Interviewer: The target is a polymerase nucleotidyl transferase domain-containing protein from Cyanobacteriota.

Target sequence: MPPSLHKGGHKVHTPHTEQIRSDLVSAAPPSSIRERLAALRPDVLELAHRHGASNLRVYGSIATGLEHESSDLDLLVDLSPEHSLLGVISLRQDLEDLLGCSVDVTEETSLHPLIRDEILGQAVVL

Starting minibinder: PPRLAYRLEEYFKRRSREEIIREFSKLPARSRRRVLEFLMEHFRDNEIIREWYRIFVEYEARRAQ

Predicted structure:
Amino acid sequence: MPPSLHKGGHKVHTPHTEQIRSDLVSAAPPSSIRERLAALRPDVLELAHRHGASNLRVYGSIATGLEHESSDLDLLVDLSPEHSLLGVISLRQDLEDLLGCSVDVTEETSLHPLIRDEILGQAVVL
Amino acid sequence: PPRLAYRLEEYFKRRSREEIIREFSKLPARSRRRVLEFLMEHFRDNEIIREWYRIFVEYEARRAQ
């Protein structure tokens, strides 16, 4: 998590040029979070839509390529007006069950103002 | 970035009791269970979360009758 104050209004963009993909490998060593996300992308999107979430983007270590075995999957979502943060709790847990890793789900409007531009700049559409 | 527990605390502060209970009651049973599990994880550290955990547990108990 970006921990500290950044100067606003500048920013070095991290280009987000492509969706995350990974190789599927049967009978191989345990797959990475990136590989599982790519393999299960349709299921992730459907699950999110059932919870009223859309415009899923990945940020954090997975989006920047700095992930490790215990990294969280950091997801940014839009949530429809009739849905609530209580549904986000349930979505997070359902995604953890599906993906086998820790998941953090955040609405764009809930991002701390000091880190909002940085996160939006690194986010990659799922 | 704020953890979900902090965001939930703000959610509880900004809405009426009636709105919160209504939103909780619309969730499927599985989702309501997940909310309670999450609140229980943070029960010790946050009085607002503790209060709402008890409210939702009471709601579930009455609903099951």

Designer: Every structure and binding effect here is a computer prediction, not a measurement.

Interviewer: Round one makes binder mutations Y11F and L27F. Y11 rests against target L85 and L86, and L27 against L86. What happens?

Designer: The pair is predicted to diminish binding sharply, leaving no reliable bound structure. Removing a hydroxyl or adding a ring beside target L86 could be responsible. The starting design remains the template, our best so far.

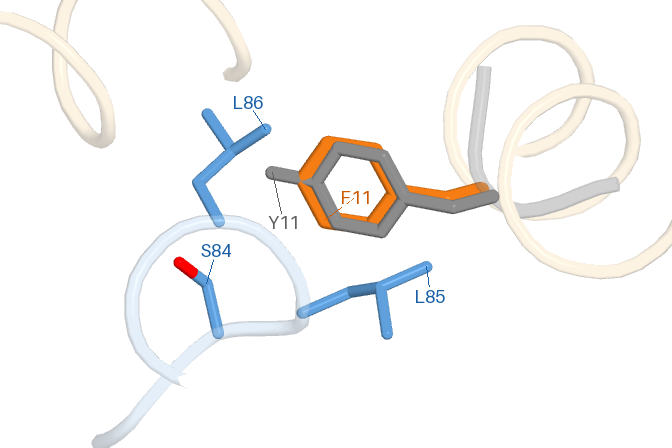
Y11F near target S84, L85 and L86, with the old side chain gray, the new one orange and target residues blue. Throughout, dashed lines are the polar contacts of just the one model drawn; the discussion ignores those that don't recur across predictions.

Interviewer: What about Y11W with L27F, at those same leucine contacts?

Designer: Expected affinity again falls steeply, and the binder has no clear placement. Both rounds share L27F, so a rigid ring may fit this binder loop poorly, though neither isolates it.

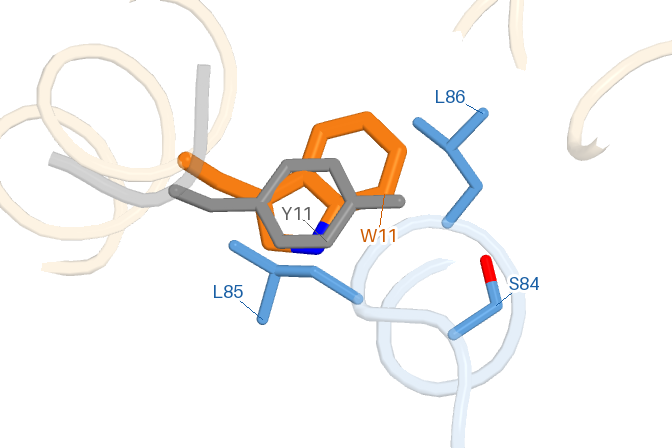
Y11W beside target S84, L85 and L86.

Interviewer: Next come L4Q and Y11S. Binder L4, in the first helix, touches target L85, V88 and I89, while Y11 covers L85 and L86.

Designer: This variant is less likely to bind, by the model. Q4 moves to target R92 and hydrogen-bonds to the V105 backbone, a bond binder R7 loses. S11 only grazes L85. Polar contacts probably cannot replace the lost hydrophobic packing, but either mutation could matter.

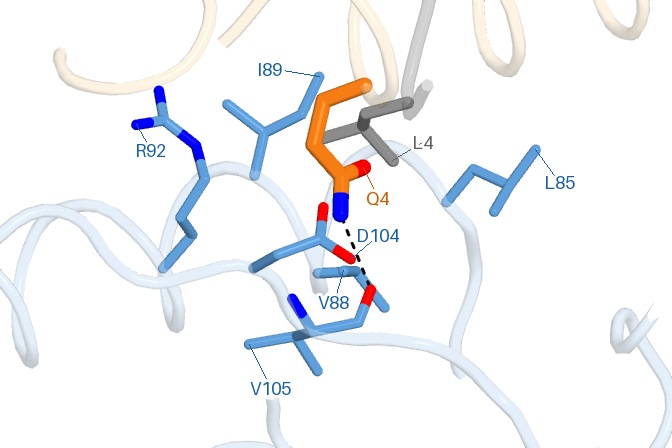
L4Q with target L85, V88, I89, R92, D104 and V105.

Interviewer: In the third helix, R34 lies against target S90 and Q93 and pairs with D97, V35 touches L86 and I89, and F38 touches I89 and R92. How do R34G, V35Y and F38E fare?

Designer: They are expected to reduce affinity greatly, and no dependable complex emerges. Glycine may weaken the helix, tyrosine may crowd the leucine, and glutamate puts a charge beside target I89.

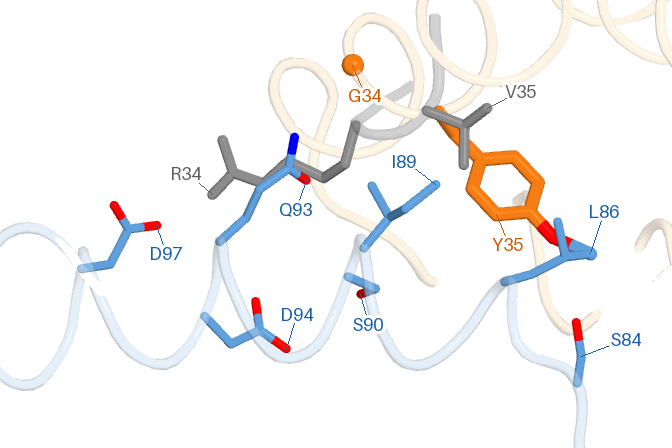
R34G and V35Y facing target L86, I89, S90, Q93 and D97.

Interviewer: Binder F24 and L27 both contact target L86. Suppose they become F24I and L27Q?

Designer: Predicted binding is much weaker, with the binder's position unresolved. A smaller side chain and a polar one plausibly dismantle part of the greasy pocket that receives L86.

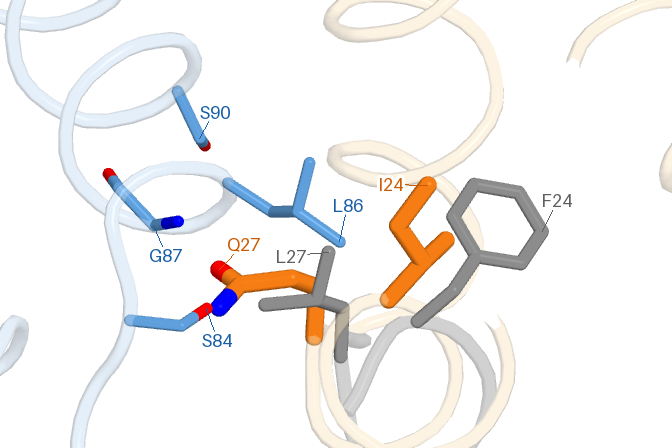
F24I and L27Q, overlaid on the template's pose, near target S84, L86, G87 and S90.

Interviewer: Now R7Y, Y11W and F38V. R7 touches target L85 and bonds to the V105 backbone, Y11 meets L85 and L86, and F38 meets I89 and R92.

Designer: By the model, binding becomes far less likely, and there is no trustworthy structure to inspect. Tryptophan may be too bulky or valine too short to cover target I89; the effects cannot be separated.

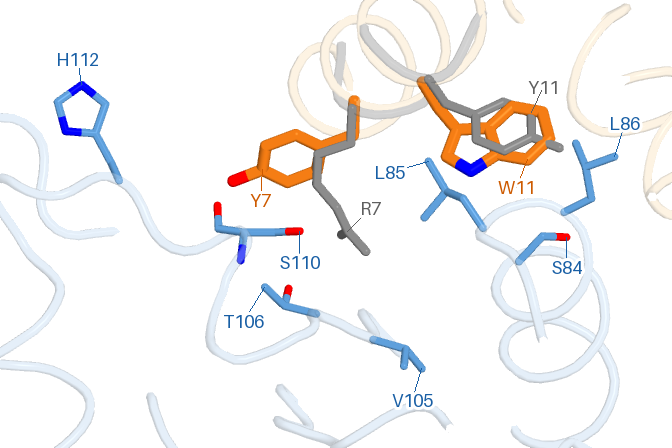
R7Y and Y11W, overlaid on the template's pose, near target L85, L86, V105, T106 and S110.

Interviewer: And L4E with Y11F? L4 sits on target L85, V88 and I89, and Y11 on L85 and L86.

Designer: That is predicted to diminish binding. E4 leaves the hydrophobic patch and lies near target D104, where like charges probably repel. F11 keeps both leucines and adds S84, which casts more suspicion on L27F in round one.

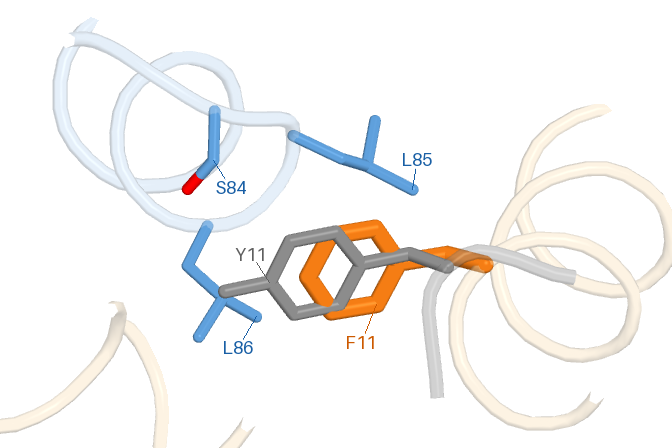
Y11F alongside target S84, L85 and L86.

Interviewer: Round eight pairs A5V with R7Y. A5 has no lasting target contact, while R7 has L85 and the V105 backbone.

Designer: The pair is expected to enhance affinity and becomes the template. Y7 lies against target T106 and S110, while V5 stays clear of the target. Binder R3 gains a backbone hydrogen bond to target D104, and binder F12 and F56 reach L86. The ring may help seat the binder more snugly, though V5 could contribute indirectly.

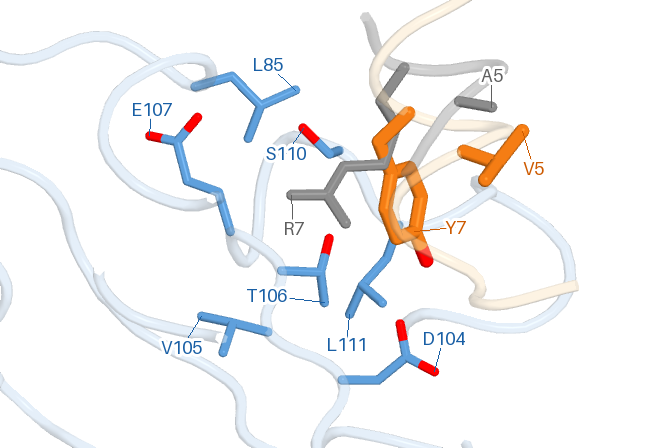
R7Y and A5V with target L85, D104, V105, T106 and S110.

Interviewer: On that template, what of P2S, R3A and L8F? P2 brushes target D104, R3 leans on it and bonds through its backbone, and L8 touches L85 and I89.

Designer: Expected affinity drops a long way. S2 loses contact and A3 hardly reaches D104. F8 adds target L86, but binder L4 loses L85, V88 and I89. The larger ring may displace L4 just as the grip on D104 loosens.

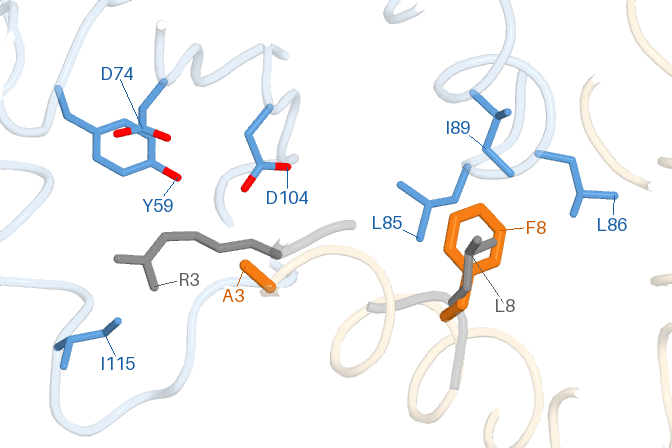
L8F and R3A near target L85, L86, I89 and D104.

Interviewer: Then L4M and F24E, where L4 contacts target L85, V88 and I89, and F24 contacts L86?

Designer: The model makes this one much less likely to bind. M4 keeps only I89. E24 hydrogen-bonds to target S84 and the L85 and L86 backbone, but the binder shifts, pulling R3 off target D104 and Y7 off T106. Those new bonds seem to come at the expense of the overall fit.

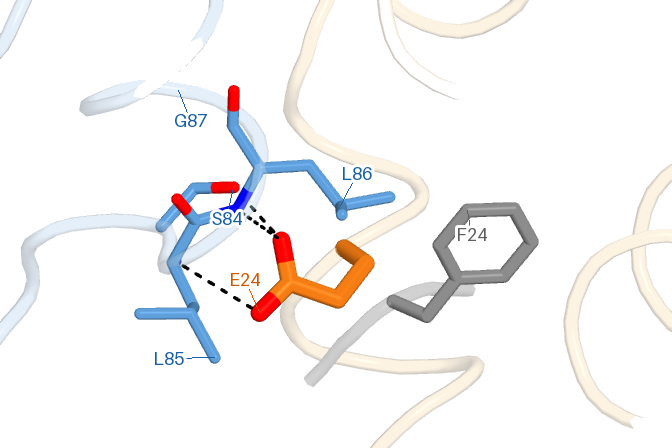
F24E beside target S84, L85, L86 and G87.

Interviewer: What if L4M, at that same hydrophobic patch, comes with Y7R, replacing the tyrosine on target T106 and S110?

Designer: Predicted binding is essentially unchanged, so the template stays. M4 holds target L85 and I89. R7 regains L85 and the V105 backbone and forms a salt bridge with E107. Methionine looks tolerable, which points toward F24E in the previous round, and tyrosine is apparently not the only workable residue at 7.

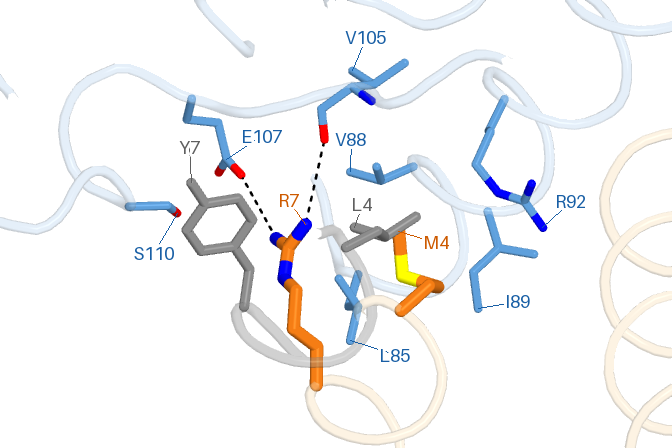
L4M and Y7R with target L85, V88, I89, V105, E107 and S110.

Interviewer: Next are E23D and R63A. Binder E23 touches target S84, and R63, in the fourth helix, has no steady partner.

Designer: These are predicted to boost binding, and both enter the template. D23 still touches S84, A63 makes no regular contact, and binder R3 gains a salt bridge with target D104. The shorter acid may suit the loop around S84, but the contacts do little to explain the gain.

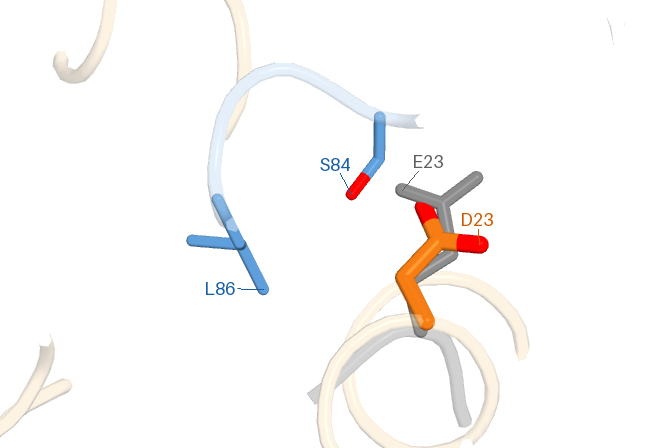
E23D next to target S84 and L86.

Interviewer: How about Y11M, L27W and S31T? Y11 meets target L85 and L86, L27 meets L86, and S31 hydrogen-bonds to S90.

Designer: They are expected to reduce affinity severely, with no credible docking. A large ring at 27 may again crowd target L86, although methionine or threonine's extra methyl could also interfere.

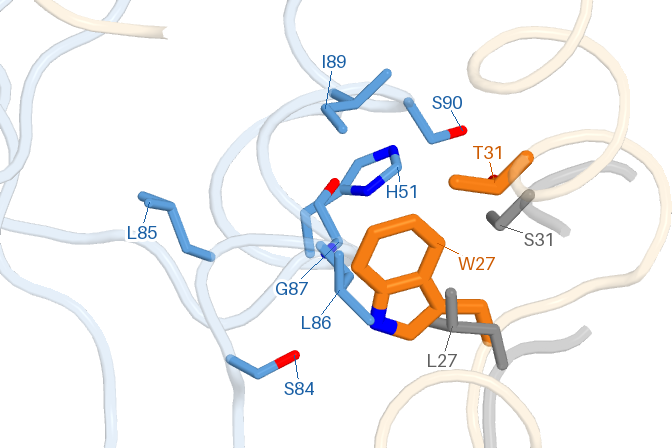
L27W and S31T, overlaid on the template's pose, near target L85, L86, I89 and S90.

Interviewer: Consider L4R, D23E and R30L. L4 covers target L85, V88 and I89, D23 touches S84, and R30 pairs with D94.

Designer: Binding is far less likely, by the model, which settles on no clear arrangement. Arginine brings charge to a hydrophobic patch near target R92, and leucine cannot form the salt bridge. Both seem likelier causes than restoring E23, which earlier templates carry.

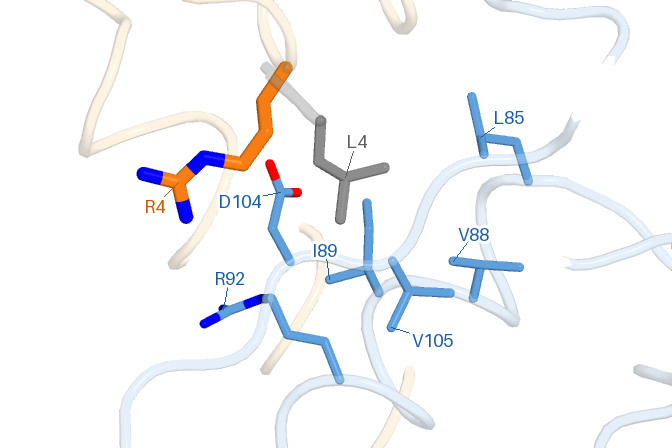
L4R with target L85, V88, I89, R92 and D104.

Interviewer: Binder R3 now hydrogen-bonds to target Y59 and forms salt bridges with D74 and D104, while Y6 has no consistent contact. What do R3E and Y6F do?

Designer: A large loss of affinity is predicted. E3 scarcely touches D104, F6 remains unengaged, and binder R34 loses its hydrogen bonds to target S90. Placing an acid opposite two aspartates is the likely problem.

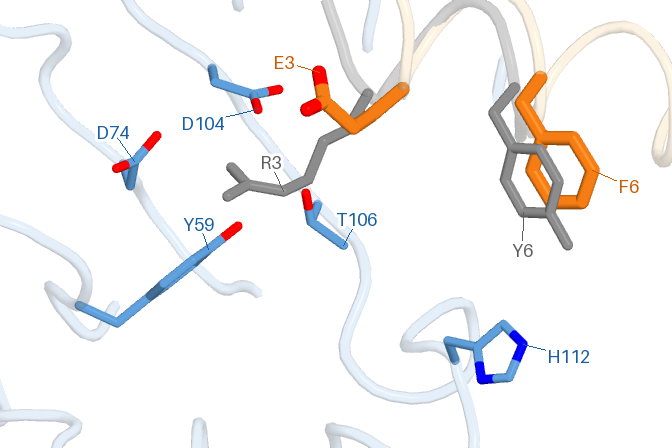
R3E and Y6F near target Y59, D74, D104 and H112.

Interviewer: And R3Y with R30G, replacing the arginine at target Y59, D74 and D104 and the one at D94?

Designer: This is expected to reduce affinity. Y3 retains just the backbone bond to D104, G30 loses contact, and binder R34 lets go of target D97. Binder Y7 picks up target Y59 and L111, but that apparently cannot offset losing salt bridges at both acidic patches.

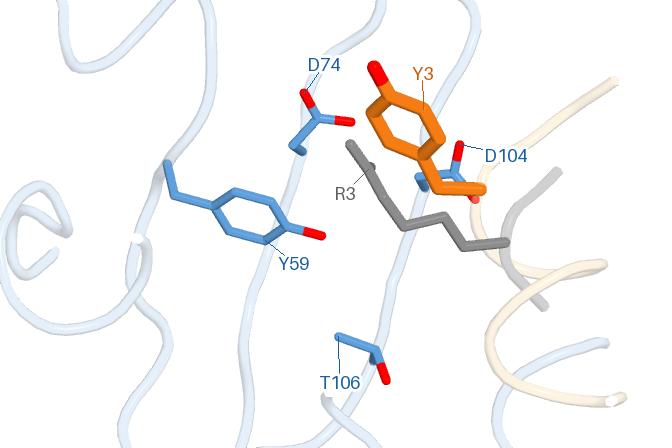
R3Y with target Y59, D74, D104 and T106.

Interviewer: Now Y11S, R34L and V35T. Y11 touches target L85 and L86, and V35 touches L86 and I89. R34 lies along S90 and Q93, bonds to S90, and pairs with D94 and D97.

Designer: Together they are predicted to boost binding, giving a new template. S11 touches L85, L34 stays on S90 and Q93 without the polar bonds, and T35 keeps valine's partners. Binder R3 loses its D104 salt bridge but reaches target T106 and I115, and L4 trades L85 for R92. Leucine may supply the packing that arginine's stem provided, while the smaller serine may let the first helix settle differently. No single mutation can be credited, though Y11S succeeding here suggests L4Q was the liability in round three.

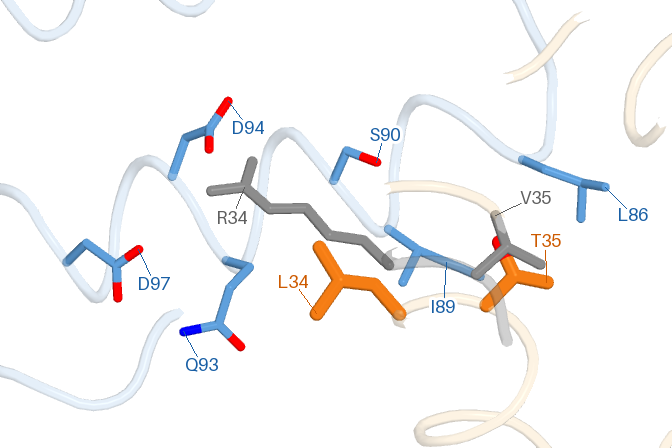
R34L and V35T facing target L86, I89, S90, Q93, D94 and D97.

Interviewer: Which design comes out best overall?

Designer: This one, carrying A5V, R7Y, Y11S, E23D, R34L, V35T and R63A. It is predicted to bind far better than the start, with a confidently modelled interface.

Final sequence: PPRLVYYLEESFKRRSREEIIRDFSKLPARSRRLTLEFLMEHFRDNEIIREWYRIFVEYEARAAQ

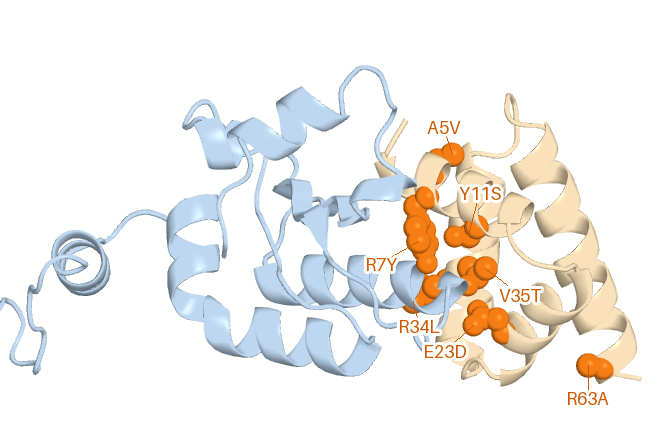
The final complex, with the target pale blue, the binder pale orange and side chains that differ from the start as orange spheres.

Interviewer: What does this target want from a binder?

Designer: The predictions favor hydrophobic cover for target L85, L86, V88 and I89. Binder L4, L8 and F38 surround I89, while F12, F24, L27, T35 and F56 enclose L86. Position 4 suits leucine or methionine, 11 can be small, and 34 can be hydrophobic. Y7 spans target L79, L85, V88, E107 and S110, although arginine also serves.

Around that core, they favor arginine at binder position 3 by target D104, and at 30 for D94 and D97. Binder R14 pairs with target E107, S31 hydrogen-bonds to S90, and the short acid D23 bonds to S84 and the L85 and L86 backbone.

They disfavor acids near target D104, polar or charged replacements for binder L4 and F24, bulky rings at 8 and 27, and giving up F38. Since every round combines mutations, each of these preferences is an inference.